Scientist: The target is an HxlR family transcriptional regulator from Chryseobacterium soli: METAENKLLPTTSECNHALKNVLDAMYVLNGRWKLALILCLVQSSKRFNEIQKEMTGISPKVLSNELKDLELNFFVERKVFPTTPVTILYQATAYTHTLKNVLSELSAWGEQHRNKIKETM

The starting minibinder is: SANPEYNREMREFIYILGRFFGQQYRRRRANGDDDDDDDDENAFRSFRRIERRLLRALDEADAQ

Co-folded model of the target and the binder:
């Protein structure tokens, strides 16, 4: 009945769904390393040690956990190639580009908000 | 570059990511949380280095 572009008044269930979706997005956006890792892997696919060299000061444990989180959230893909020895590469997925509009709106609003606070001080 | 639309979209993505990441870094520094300061600074420097390299690569691709 309704198209994807129709502006519907949300039900309580739809509001709860939207909040959960926002909280899931915030999990990715709040990470100290996650956006840097995404940027690194957008450039090219890389092996674990190559990524670590790009991320100054990151421990192997933290890097492994961050990559696992990004993979579970579909922003990073771990590819296994049948070379000798086996090659494991990480790369950013096309899904990472879905963040563009969200981040743009958040950045613009955050700047306006900061200016508003400064203006009232 | 084999796909000019891809290069334009990639620049826009890098730009927005960089603005957002920079705002997040400044917020963390302003809050005065000292226990993570080195990690925050290292992540910021790493991000900016990669950002510059990517933008240069895209500029070179567009010049061809």
């Amino acid at each position: 009945m309704e198209t994807a572009e129709n502006k519907l008044l949300p039900t309580t269930s739809e509001c709860n769904h939207a909040l959960k979706n926002v909280l899931d997005a915030m999990y990715v956006l709040n990470g100290r390393w996650k956006l840097a890792l995404i940027l690194c892997l957008v450039q090219s696919s890389k092996r674990f040690n190559e990524i670590q060299k790009e991320m100054t000061g990151i421990s192997p444990k933290v890097l492994s956990n961050e990559l696992k989180d990004l993979e579970l959230n579909f922003f990073v893909e771990r590819k296994v190639f049948p070379t000798t020895p086996v090659t494991i590469l990480y790369q950013a997925t096309a899904y990472t580009h879905t963040l563009k509009n969200v981040l743009s709106e958040l950045s613009a609003w955050g700047e306006q908000h900061r200016n508003k606070i400064k203006e009232t001080m | 570059s084999a796909n000019p639309e891809y290069n334009r979209e990639m620049r826009e993505f890098i730009y927005i990511l960089g603005r957002f990441f920079g705002q997040q870094y400044r917020r963390r520094r302003a809050n005065g949380d000292d226990d993570d300061d080195d990690d925050d600074e290292n992540a910021f420097r790493s991000f900016r280095r990669i950002e510059r390299r990517l933008l240069r690569a895209l500029d070179e691709a567009d010049a061809q």

Colleague: All structures and binding effects here are computed, so they are presumably sensible estimates, but none is a measurement.

Scientist: Is the binder with Q23M/R49K predicted to hold the target less well than the starting design?

Colleague: No, it is predicted to bind about as well, so the start remains the incumbent. Binder position 23, in helix 1, has no steady contact either way. In helix 2, lysine loses arginine's salt bridge and backbone hydrogen bond to target E54, while binder Q24 gains a hydrogen bond to target L29's backbone.

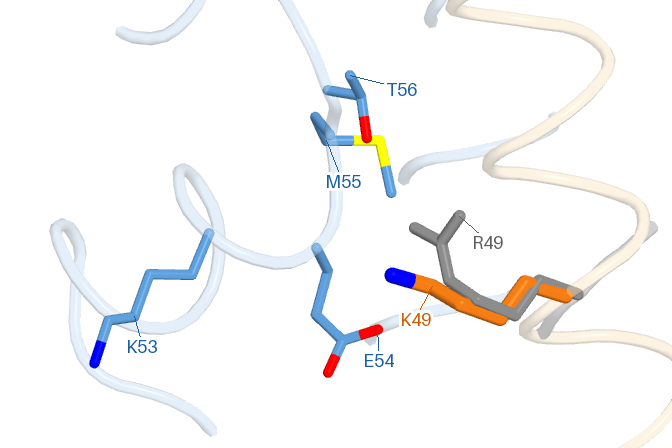
R49K beside target K53 and E54, with the old side chain gray, the new one orange and target residues blue. Only one of the repeated predictions is pictured each time, with dashes for its possible hydrogen bonds; a bond that most other predictions lack is treated as absent in the text.

Scientist: Is weaker binding predicted for F20V/D40E?

Colleague: No, better binding is predicted, and this candidate becomes the incumbent. In helix 1, the smaller valine keeps target L35 and L103 but leaves L29. In helix 2, glutamate keeps the salt bridge to target R32 and also lies against it, perhaps through its extra reach. Either swap could be responsible.

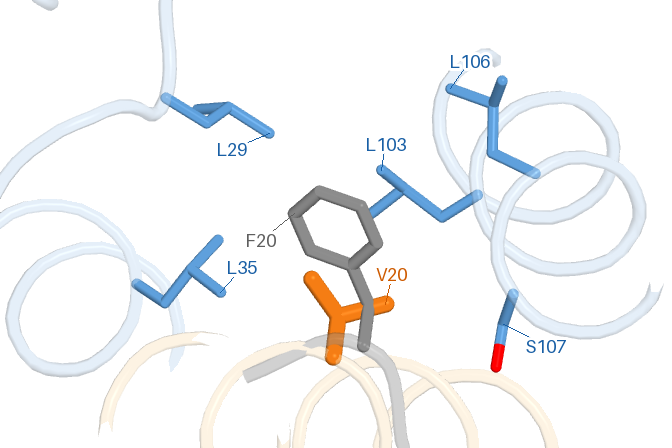
F20V among target L29, L35 and L103.

Scientist: Does R28A/F47I weaken the modelled interaction?

Colleague: Yes, greatly in the prediction, which finds no reliable binding arrangement. Binder R28 rests against target R32 in the incumbent, and binder F47 against target L35, A36 and L39. Losing the ring may leave that hydrophobic patch poorly filled.

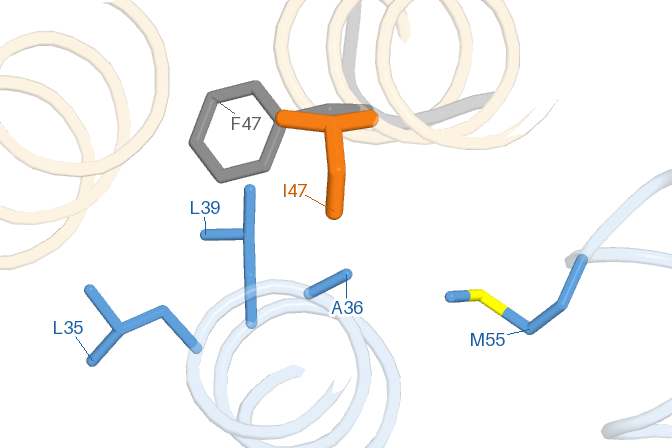
F47I beside target L35, A36 and L39.

Scientist: Which way does computed affinity move with I16A/R56D?

Colleague: Predicted affinity stays about level, and the incumbent stands. Alanine at 16 still meets target L103 and S104, while neighboring binder L17 gains hydrophobic contacts that may compensate for the smaller side chain. Binder position 56 has no lasting contact with either charge.

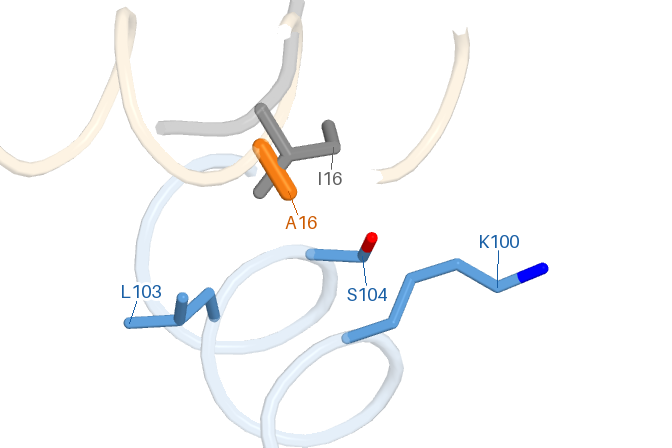
I16A near target K100, L103 and S104.

Scientist: Would predicted binding be better or worse after E12D/A43M?

Colleague: Worse, as modelled. Aspartate keeps the salt bridge to target K100 but no longer lies along it. Methionine touches target R32 and W33 as alanine does, yet binder D39 loses its packing with target R32, and binder R49 its salt bridge to target E54. The added bulk may shift helix 2.

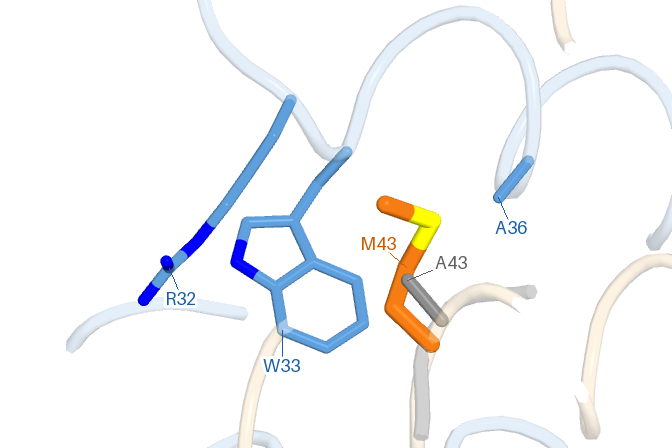
A43M beside target R32, W33 and A36.

Scientist: What is the expected impact of F13D/F47I on binding strength?

Colleague: Predicted strength falls sharply, and the binder cannot be placed with confidence. Its F13 normally sits against target I38, T96 and K100. A charge there is probably costly, but the F47 ring disappears too, so the blame cannot be divided.

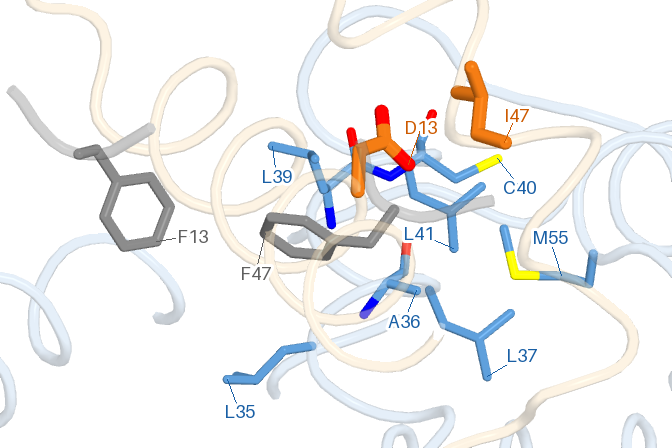
F13D/F47I laid onto the incumbent's pose, near target L35, A36 and L39.

Scientist: Is the E12R/F47M candidate expected to bind less well than the incumbent?

Colleague: Yes, far less well by prediction, with no dependable pose. Arginine could repel target K100, the partner of binder E12, and flexible methionine may be a poor substitute for a flat, rigid ring.

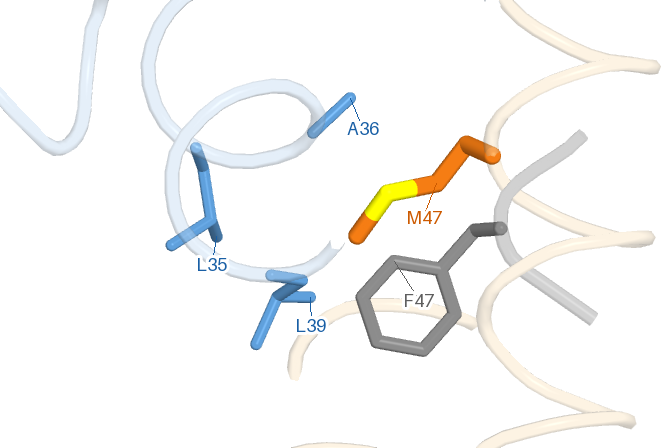
F47M facing target L35, A36 and L39.

Scientist: Would one expect I16V/R19A to reduce binding?

Colleague: No, comparable binding is expected, and the incumbent stays. Valine preserves the contacts with target L103 and S104. Alanine removes helix 1's salt bridge to target E111, which suggests that pair is dispensable.

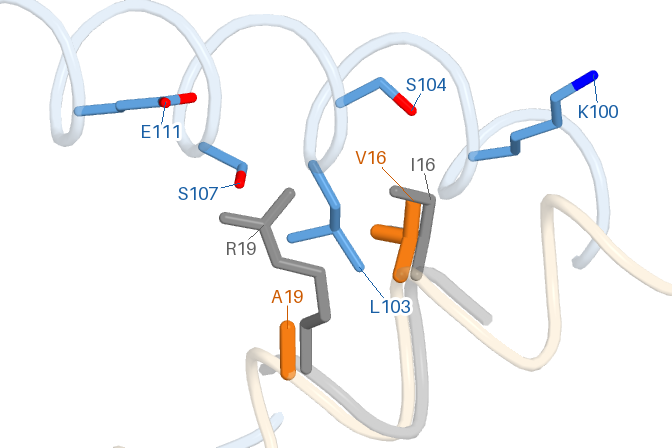
I16V/R19A near target L103, S104 and E111.

Scientist: Does E12Q/R53Q weaken the predicted interaction?

Colleague: Yes, the modelled interaction weakens. Binder Q12 still touches target K100, but a hydrogen bond replaces the salt bridge. Binder Q53 loses the salt bridge to target E54 and only grazes target Q43. One or both charge pairs probably matter.

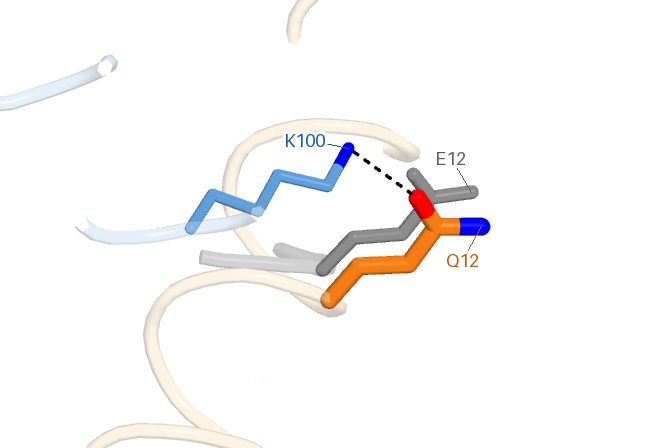
E12Q beside target K100.

Scientist: Where does modelled affinity go with E40D/L54T?

Colleague: Essentially nowhere in the prediction, so neither swap is kept. Aspartate retains the packing and salt bridge with target R32. Threonine, in helix 2, keeps target Q43 but loses L39, which binder L17 picks up. Since position 40 reverts without apparent cost, V20 may explain the earlier gain, though the accompanying swap clouds that inference.

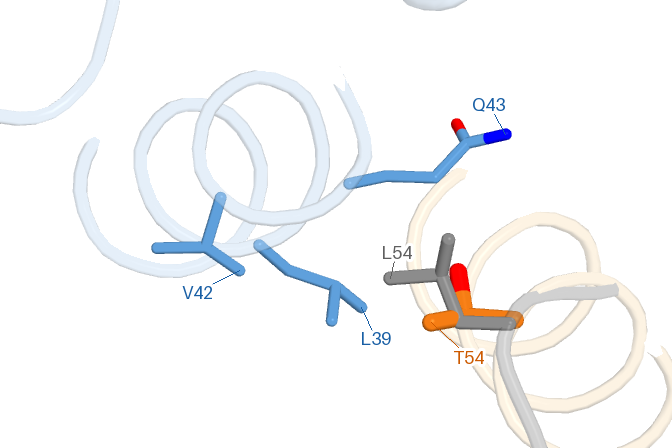
L54T near target L39, V42 and Q43.

Scientist: Would the binder do better or worse after E40L/F47L?

Colleague: Far worse, computationally, with no trustworthy placement. Leucine at 40 cannot form a salt bridge with target R32. Leucine at 47 remains hydrophobic but may lack the breadth to cover target L35, A36 and L39.

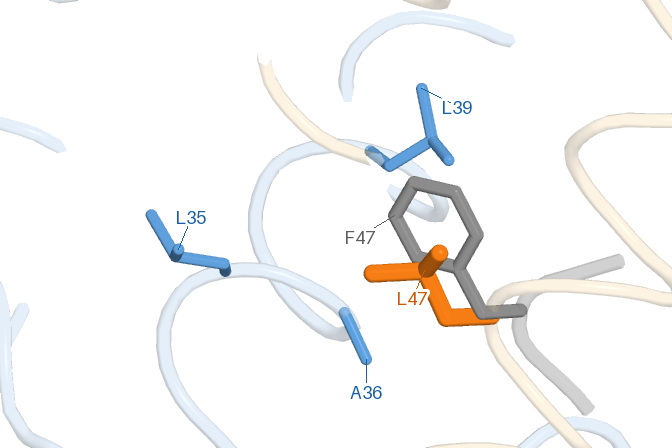
F47L beside target L35, A36 and L39.

Scientist: How does F21I/R53Y affect computed binding strength?

Colleague: Predicted strength drops steeply, leaving the pose uncertain. In the incumbent, binder F21 leans from helix 1 onto target L35, and binder R53 pairs with target E54. Branched isoleucine may fit poorly, and tyrosine lacks the positive charge.

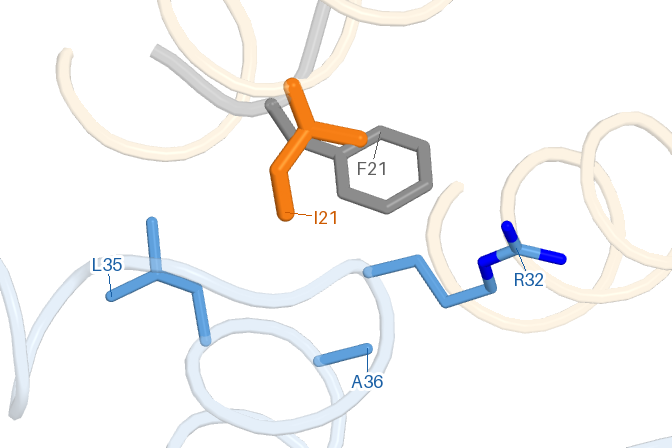
F21I near target R32, L35 and A36.

Scientist: Is E40N/L54M expected to bind less well than the incumbent?

Colleague: No, it is predicted to bind better and becomes the new incumbent. Methionine keeps target L39 and Q43 and also reaches V42, while asparagine gives up the salt bridge and merely brushes target R32. Binder D39 and S46 add contacts with target W33 and M55, respectively. Broader packing plausibly outweighs the lost charge pair, but neither swap is tested alone.

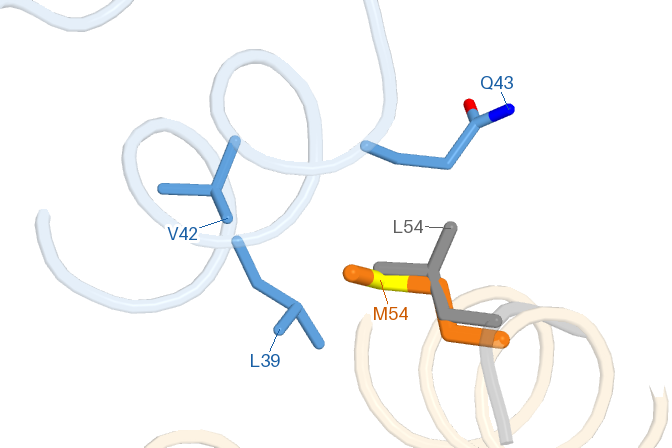
L54M among target L39, V42 and Q43.

Scientist: Would weaker binding be expected with D39Y/R53N?

Colleague: Yes, much weaker binding is predicted. Tyrosine, in helix 2, keeps target R32 and W33 and adds a hydrogen bond to the latter. Asparagine loses the salt bridge to target E54 and scarcely reaches Q43. That loss may contribute, but the contacts don't explain so large a drop.

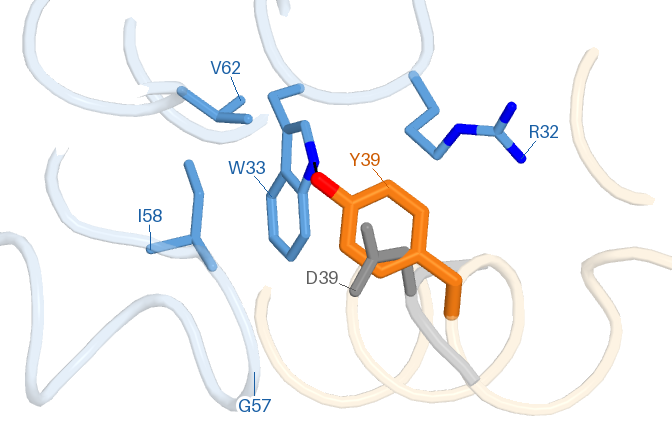
D39Y beside target R32 and W33.

Scientist: Does M10E/F21I loosen the modelled interaction?

Colleague: Yes, severely in the prediction, and no convincing complex emerges. Binder M10, in helix 1, touches target V42, a nonpolar partner ill suited to glutamate. The F21 ring is again removed from target L35, which strengthens suspicion of that swap without isolating it.

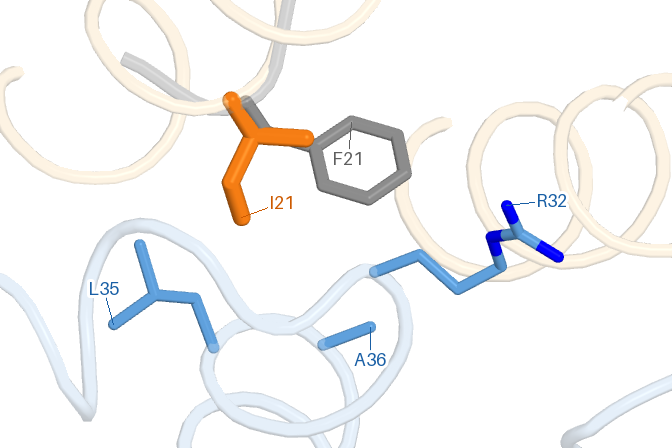
F21I facing target R32, L35 and A36.

Scientist: Which direction does expected affinity take with F47M/M54T?

Colleague: Predicted affinity goes far downward, without a credible pose. Both binder positions normally contact target L39, so the swaps may strip packing from the same patch. Threonine at 54 is tolerated in an earlier candidate, which points more toward the missing ring.

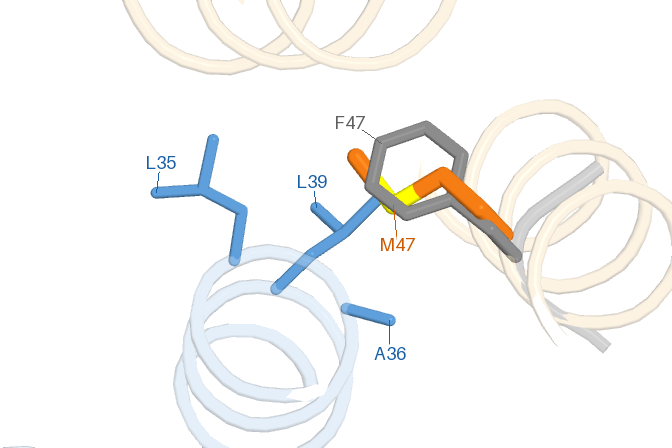
F47M near target L35, A36 and L39.

Scientist: Which design is best overall?

Colleague: The one carrying F20V/D40N/L54M relative to the start. It has a confidently modelled interface and is predicted to bind far better than the starting design: SANPEYNREMREFIYILGRVFGQQYRRRRANGDDDDDDDNENAFRSFRRIERRMLRALDEADAQ

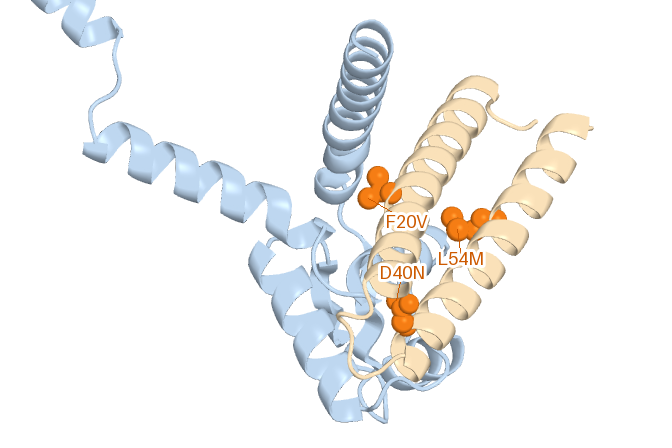
The final complex, with the target pale blue, the binder pale orange and the F20V/D40N/L54M side chains as orange spheres.

Scientist: What does this target want from a binder?

Colleague: The predictions favor hydrophobic cover over target L35, A36, L39, V42 and L103. On the binder, that means phenylalanine at 47 and 21, probably also at 13, with valine at 20 and methionine at 10 and 54. Every candidate replacing F13, F21 or F47 fares far worse, even with hydrophobic substitutes at 21 or 47, though each carries a second swap.

Around that core, they favor binder E12 for target K100 and binder R53 for target E54. The salt bridges from binder positions 19, 40 and 49 look dispensable, and position 16 accepts smaller nonpolar residues. More tentatively, the predictions argue against acidic residues at binder positions 10 and 13, and against added bulk at 39 and 43, beside target R32 and W33.